Tuning a nanobody against TNF ligand superfamily member 4

The surface this nanobody covers on TNF ligand superfamily member 4, also called OX40 ligand, is a stretch of largely hydrophobic beta strands bordered by a positively charged loop. No binding was measured, and every structure and outcome here comes from computational prediction.

The target sequence: MLEFTEPISGRGSAFSGPGAEMEAKKQEVPPQYPPIQSIRVQFTRCENEKGCIITSPNNEETMKVQDNSIIINCDGFYLISLKGYFSEELSLSLYYRKGRKPLFSLSKVTSVDSIGVAYLAFKDKVYFNVTTHSTSYKDIQVNGGELILIHQNPGGFCAY

The starting nanobody: QVQLQESGGGLVQAGGSLRLSCAASGNIYIFPDMGWYRQAPGKERELVASINFLGSTNYADSVKGRFTISRDNAKNTVYLQMNSLKPEDTAVYYCAAAEGLVKIGKILKEEDYDYWGQGTQVTVSS

Modelled complex:
Amino acid sequence: MLEFTEPISGRGSAFSGPGAEMEAKKQEVPPQYPPIQSIRVQFTRCENEKGCIITSPNNEETMKVQDNSIIINCDGFYLISLKGYFSEELSLSLYYRKGRKPLFSLSKVTSVDSIGVAYLAFKDKVYFNVTTHSTSYKDIQVNGGELILIHQNPGGFCAY
Amino acid sequence: QVQLQESGGGLVQAGGSLRLSCAASGNIYIFPDMGWYRQAPGKERELVASINFLGSTNYADSVKGRFTISRDNAKNTVYLQMNSLKPEDTAVYYCAAAEGLVKIGKILKEEDYDYWGQGTQVTVSS
């Protein structure tokens, strides 16, 4: 019985030639278990046909906001919590992928308070759209606007 | 396009058993909620059983203790094991699946399901 173990191919460092050694090394530190993917964002200032502004107040979140959208890196089920009070009536949708119906829609409401589960996949992007019906204001203010996503099932595909 | 395809229907004597399967195909997600409905001639379609992504189940009173719903997420398939069948169970059985956000604690109504199969006939003879 024969075990073949090759050292990691030497990437050039300033002093060593290729294939030498060392590495033996084996190896870089084994990865730690990946952190649970989650994010908490605040959302404010909703505009007709444009959505709401999303900000991440904690820079240490394991997920990111990019281009006013939450970026999904891992396939799986997500717990999604959405809360907020609106300064006037609107219709609100939460989208995740072009060409698909929204994850969530409410028509003609002044508040939202929902917690549920949806399946999201790598490269999905979660964002708002809103429709107003009778206001000339550009912005609808949001009190306590909060959106939380928590990835629920380990072991699915992820790419960072 | 998501498509649901039922199988396993047929003719069976009262007291017998059948197992229905529903496989999802196309550009597929794992659905937060899947279920089985049935429609007998002259009646409205009614829930038989549903199962969510956590495995929590809901059954119509008329089938409790006799039917078991289960799902296999790796195969994107839902099953209905039907035991102790009665003539009253004769119906077309439909598979249904919900996409999108499913609220915690919500028992879905028929209108909440986004995709439906074509149906499979189950006939239970006396």

Residues are numbered sequentially along each chain, not by an antibody scheme. The nanobody's CDR1 and CDR2 loops lie over the target's Phe77, Val117 and Tyr119, with CDR1 also reaching its Arg97 and Arg100. CDR3 pairs backbone to backbone with the target's Leu103, Ile115 and Val117. Each mutant alters the nanobody and is compared with the parent sequence, the best design up to that point.

Ile30→Pro changes a CDR1 residue that rests against the target's Phe77 and Tyr119. The predicted effect is positive, and the change is kept. Proline touches the same aromatic rings, so the benefit may come from a stiffer loop. Elsewhere, the nanobody's Leu101 picks up the target's Val117, while its Tyr29 loses a hydrogen bond to Arg97 and packing against Arg100.

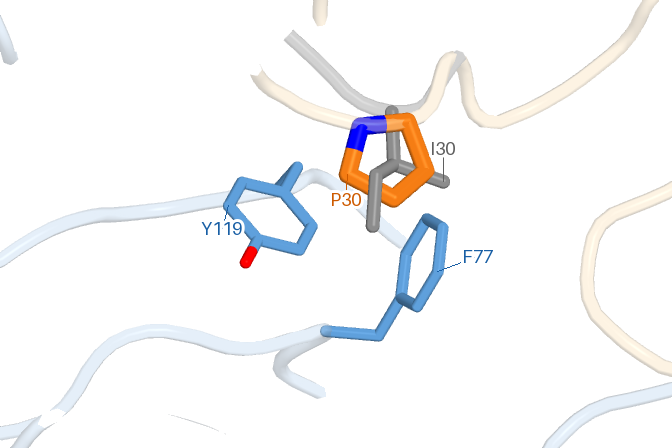
Ile30→Pro beside the target's Phe77 and Tyr119, with the old side chain in gray, the new one in orange and target residues in blue. Throughout, dashed lines are the polar contacts of just the one model drawn; only those that persist from model to model count as bonds in the text.

Tyr29→Phe/Pro32→Tyr alters CDR1, where Tyr29 lies against the target's Arg97, Tyr119 and Ala121, and Pro32 against its Phe77. The result is a large predicted loss. The nanobody can no longer be placed reliably, so there are no new contacts to read. A bulky tyrosine may not fit where the compact proline sits, though the lost hydroxyl at 29 could also matter.

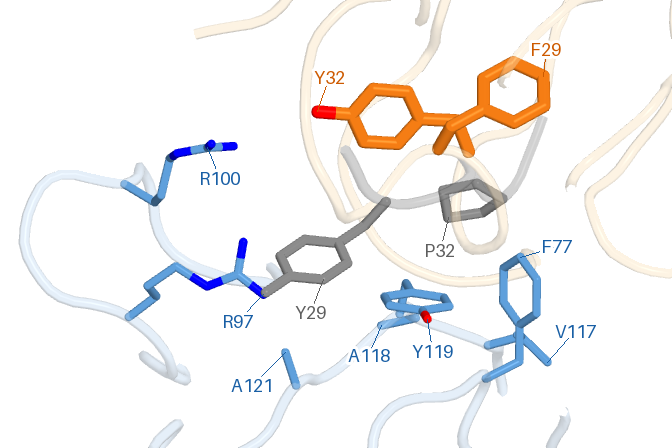
Tyr29→Phe/Pro32→Tyr laid onto the parent's pose, near the target's Phe77, Arg97 and Tyr119.

In Gly55→Trp/Asp114→His, the CDR2 glycine has no lasting contact with the target, while the CDR3 aspartate forms a salt bridge with the target's Lys101. This mutant ranks worse. Neither new residue engages the target, so the likely cost is a charge pair given up for nothing, though the tryptophan may also disturb its loop.

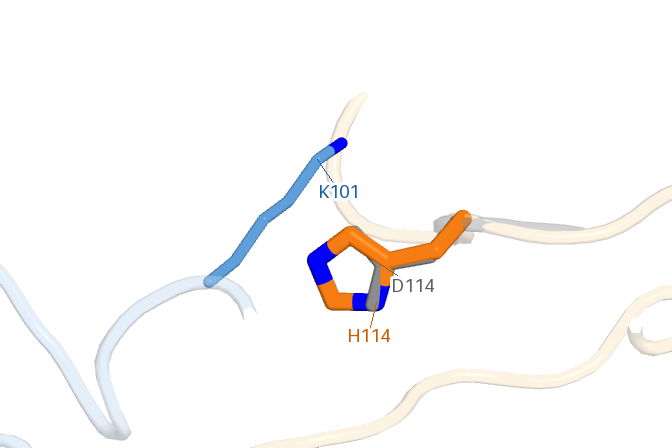
Asp114→His near the target's Lys101.

Leu54→Arg/Leu101→Met pairs a CDR2 position that has no regular partner with a CDR3 leucine nestled among the target's Ile80, Leu103, Phe104, Gly116 and Val117. The pair is computed to be favorable and joins the parent sequence. Met101 keeps the backbone hydrogen bond to the target's Leu103 and trades Val117 for Ser114 and Ile115, while Arg54 only grazes the target's Leu2. A longer, flexible side chain may fit this hydrophobic patch better, but the credit cannot be divided between the changes.

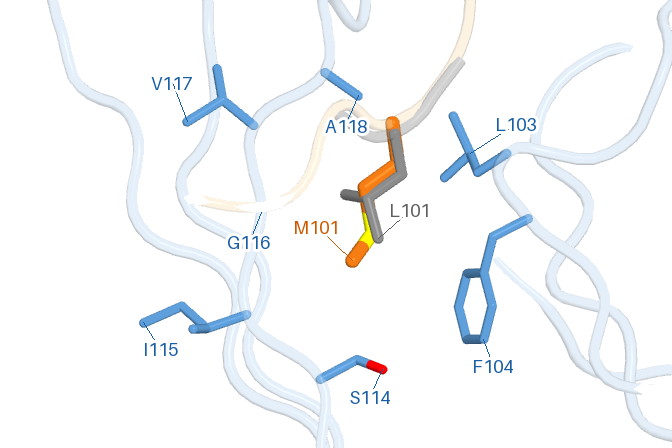
Leu101→Met among the target's Leu103, Phe104, Ser114, Ile115 and Gly116.

Tyr29→Asp/Glu99→Ser replaces the CDR1 tyrosine lying on the target's Arg97, Tyr119 and Ala121, along with a CDR3 glutamate paired with its Arg100. This brings a predicted gain, and both changes carry forward. Asp29 forms salt bridges with the target's Arg97 and Arg100 and still touches Tyr119. Ser99 makes no consistent contact, but the nanobody's Asn27 now hydrogen bonds to Arg100. The negative charge has in effect moved to CDR1, where it seems better placed to meet the arginines.

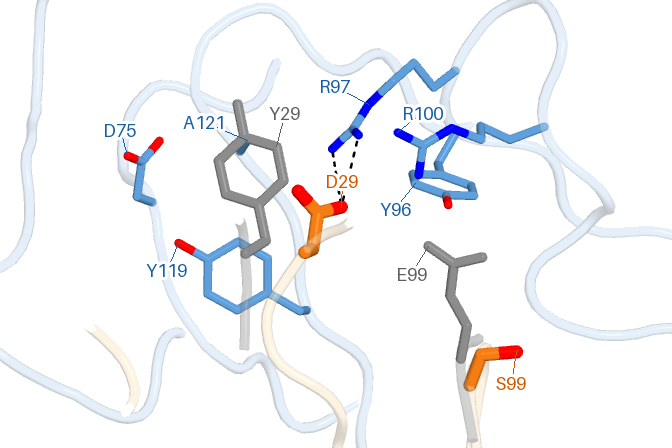
Tyr29→Asp/Glu99→Ser near the target's Tyr96, Arg97, Arg100 and Tyr119.

Phe53→Asn removes the CDR2 ring that presses on the target's Phe77 and Val117. The mutant ranks far worse, and no trustworthy binding pose emerges. With only one change, the loss belongs to this position. A small polar amide is probably a poor cover for those hydrophobic side chains.

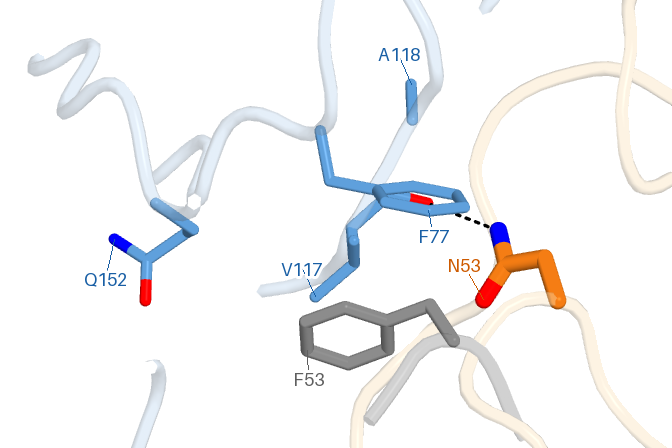
Phe53→Asn near the target's Phe77 and Val117.

Met101→Phe/Lys109→Glu changes the methionine in the patch around the target's Leu103 and Phe104, plus a CDR3 lysine without a stable target contact. The predicted effect is neutral, so the parent sequence stays. Phenylalanine reproduces the methionine's contacts and Glu109 finds no partner, suggesting that the patch has room for a ring. The nanobody's Asn27 loses a hydrogen bond to the target's Arg100 at no apparent cost.

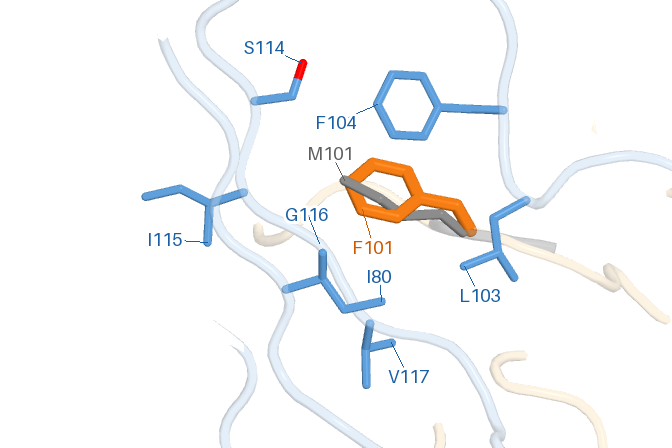
Met101→Phe among the target's Ile80, Leu103, Phe104 and Ile115.

Phe53→Tyr/Ile104→Arg involves the ring on the target's Phe77 and Val117 and a CDR3 isoleucine lying across its Leu79, Ile115, Gly116 and Val117. The predicted effect is strongly negative. Tyr53 keeps the old contacts, but Arg104 holds on only to the target's Ile115, and the nanobody's Pro32 slips off Phe77. A charged side chain probably suits this greasy spot badly, although the added hydroxyl may share the blame.

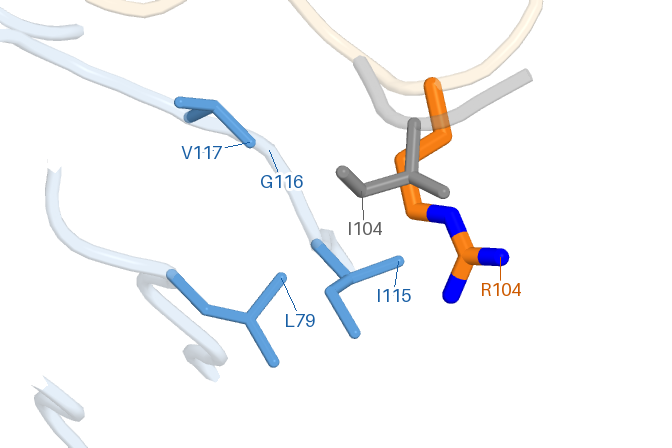
Ile104→Arg near the target's Leu79, Ile115, Gly116 and Val117.

Ala98→Ile/Met101→Phe combines a CDR3 alanine that does not engage the target with the methionine beside the target's Leu103 and Phe104. It ranks about level with the parent sequence, which is retained. Ile98 adds no contact, and Phe101 covers most of the same patch, though without the target's Ser114 or the backbone bond to Leu103. Again the ring looks tolerated, with no evident advantage.

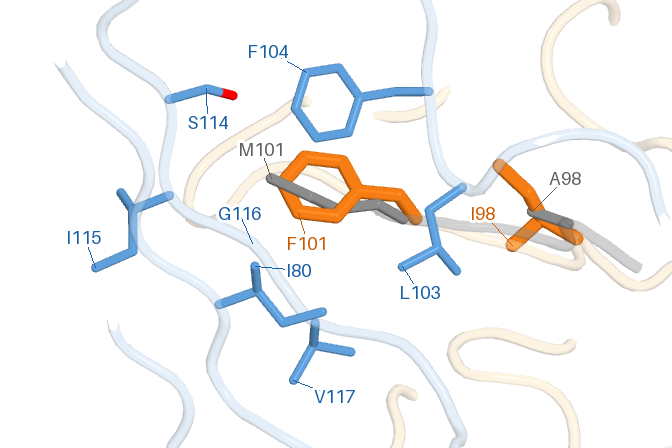
Ala98→Ile/Met101→Phe with the target's Ile80, Leu103, Phe104 and Gly116.

Gly100→Ala adds a methyl group to a CDR3 residue that just brushes the target's Leu103, Val117 and Ala118. This is computed to be highly unfavorable. Alanine also makes only glancing contact, but the neighboring Met101 shifts off the target's Ser114 and Ile115 and onto Val117. The loop probably needs glycine's small size or backbone freedom to seat itself.

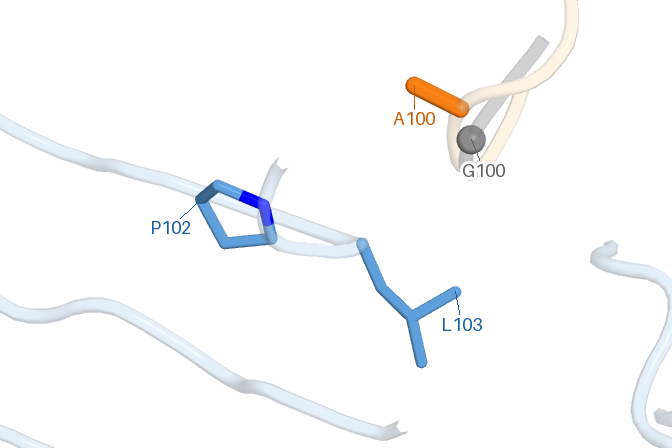
Gly100→Ala beside the target's Pro102 and Leu103.

Pro32→Gly/Phe53→Tyr changes a CDR1 and a CDR2 residue that both lean on the target's Phe77. A large predicted loss follows. Gly32 hardly reaches that ring, while Tyr53 still meets the target's Phe77 and Val117. Losing proline's packing and rigidity is a plausible cause, but both mutants carrying Tyr53 fare very poorly, so the tyrosine remains a suspect.

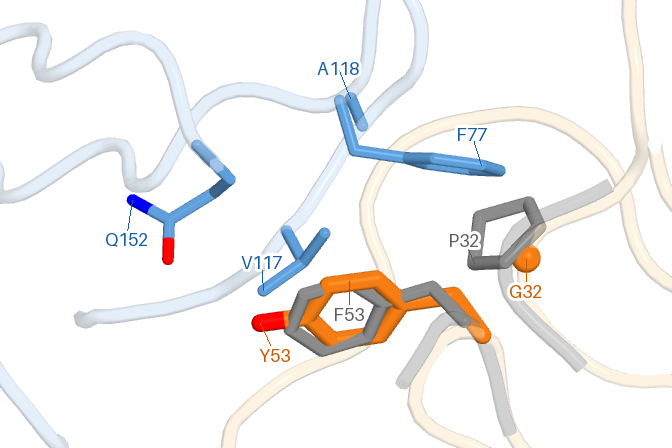
Pro32→Gly/Phe53→Tyr near the target's Phe77 and Val117.

Phe31→Ala/Ile104→Arg takes away a CDR1 ring that only skims the target's Phe77, and the isoleucine on its Leu79 and Ile115 to Val117. The mutant ranks much worse. The nanobody shifts position, and neither new residue keeps a firm contact. This fits the idea that arginine is unwelcome at 104, though Phe31 may also help hold CDR1 in shape.

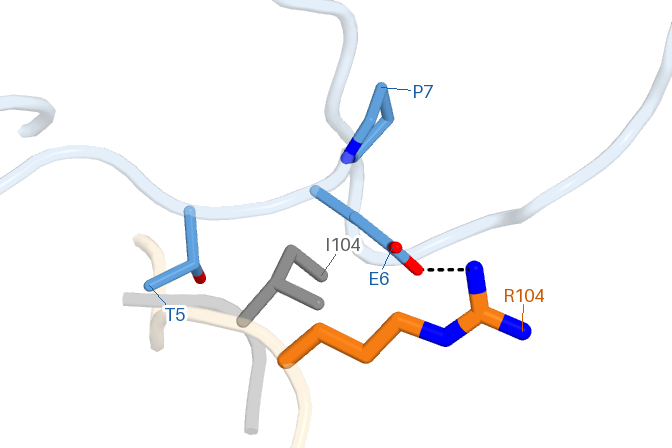
Ile104→Arg with the parent laid onto the new pose, near the target's Thr5, Glu6 and Pro7.

In Ile28→Phe/Asp29→Ser, the CDR1 isoleucine lightly touches the target's Arg100, and the aspartate pairs with its Arg97 and Arg100. The pair is computed to be unfavorable. Ser29 stays against the target's Tyr119 but cannot form salt bridges, and Phe28 finds nothing to hold. The missing negative charge is the simplest explanation.

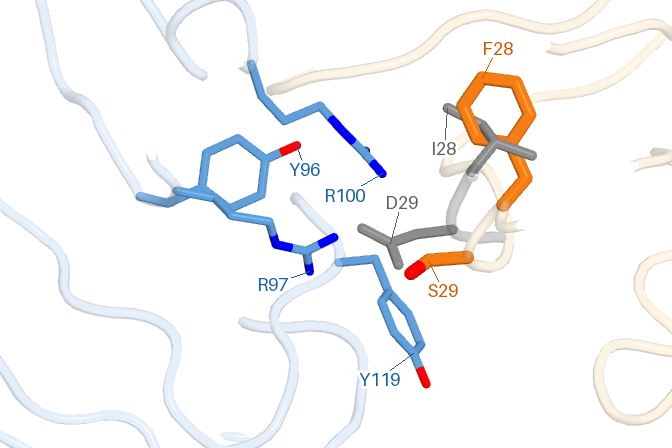
Ile28→Phe/Asp29→Ser near the target's Arg97, Arg100 and Tyr119.

Pro30→Gly/Met101→Val shrinks the proline on the target's Phe77 and Tyr119 and the methionine in the patch around its Leu103. The predicted effect is negative. Gly30 scarcely meets the aromatic rings, and Val101 keeps its backbone bond but falls short of the target's Ile80, Ser114 and Ile115. Thinner packing at either site could account for the result.

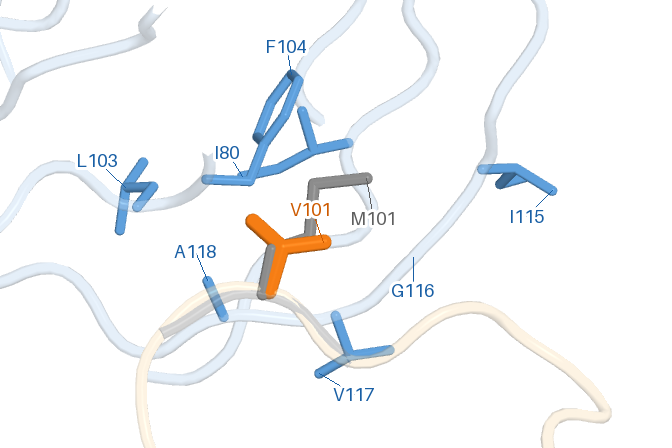
Met101→Val among the target's Ile80, Leu103, Phe104 and Gly116.

Pro30→Tyr/Ile104→Phe puts rings in place of the proline on the target's Phe77 and Tyr119 and the isoleucine on its Leu79 and Ile115 to Val117. It ranks worse than the parent sequence. Both new residues keep the old partners, so their own contacts do not explain the loss. The nanobody's Asn27 lets go of the target's Arg100 entirely, which may reflect a reshaped CDR1.

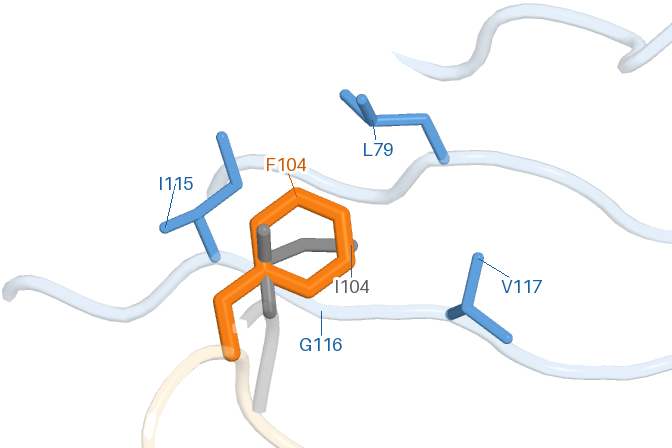
Ile104→Phe against the target's Leu79, Ile115, Gly116 and Val117.

Asp29→Pro/Ile104→Met replaces the aspartate paired with the target's Arg97 and Arg100, and the isoleucine beside its Leu79 and Ile115. The outcome is a predicted loss. The pose moves, and Pro29 touches the target's Tyr119 without any salt bridge, while Met104 preserves the isoleucine's contacts. As with serine, removing the charge at 29 seems the likelier cause.

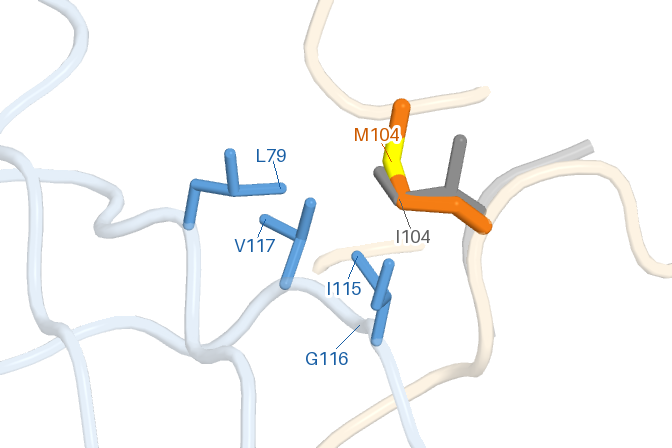
Ile104→Met against the target's Leu79, Ile115, Gly116 and Val117.

Pro30→Leu/Pro32→Leu swaps the CDR1 prolines, which both touch the target's Phe77, with Pro30 also on its Tyr119. This is computed to be very unfavorable. The leucines keep those contacts, and Leu32 even adds the target's Val117 and Ala118. Elsewhere, the nanobody loses a hydrogen bond from Arg54 to the target's Gln152, among other contacts. The prolines probably supply a loop shape that extra hydrophobic contact cannot replace.

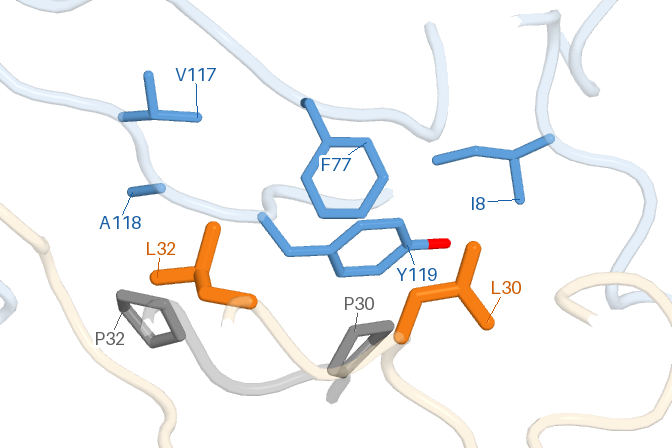
Pro30→Leu/Pro32→Leu near the target's Phe77, Val117, Ala118 and Tyr119.

The best design overall carries Tyr29→Asp/Ile30→Pro/Leu54→Arg/Glu99→Ser/Leu101→Met. It ranks far better than the starting nanobody, and its interface is predicted with confidence.

The final sequence: QVQLQESGGGLVQAGGSLRLSCAASGNIDPFPDMGWYRQAPGKERELVASINFRGSTNYADSVKGRFTISRDNAKNTVYLQMNSLKPEDTAVYYCAAASGMVKIGKILKEEDYDYWGQGTQVTVSS

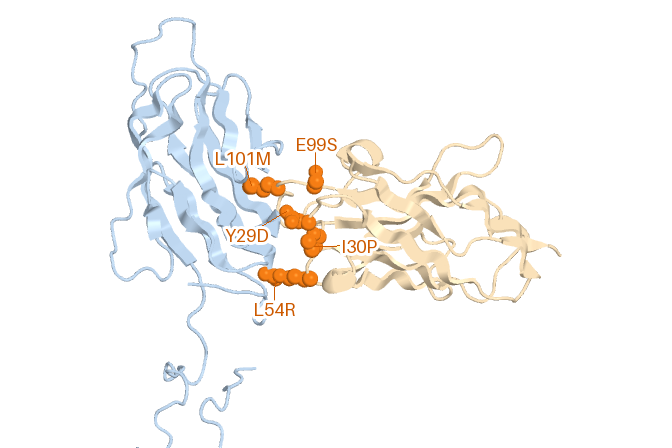
The final complex, with the target in pale blue, the nanobody in pale orange and the side chains that differ from the start as orange spheres.

Against this target, the predictions favor hydrophobic cover for the strands and a negative charge for the basic loop. The nanobody's Pro30, Pro32 and Phe53 gather around the target's Phe77, and Asp29 meets its Arg97 and Arg100, with support from Asn27. In CDR3, positions 101, 102 and 104 make the backbone hydrogen bonds, with methionine or phenylalanine preferred at 101, isoleucine at 104 and glycine just before them at 100. At the edge, Arg54 reaches the target's Gln152, and Asp114 appears worth keeping.

The predictions argue most directly against asparagine at 53 and even a methyl group at 100, since each was tested alone. Paired changes also warn against replacing the CDR1 prolines, removing the charge at 29, shortening the side chain at 101, and placing arginine at 104 or tyrosine at 53.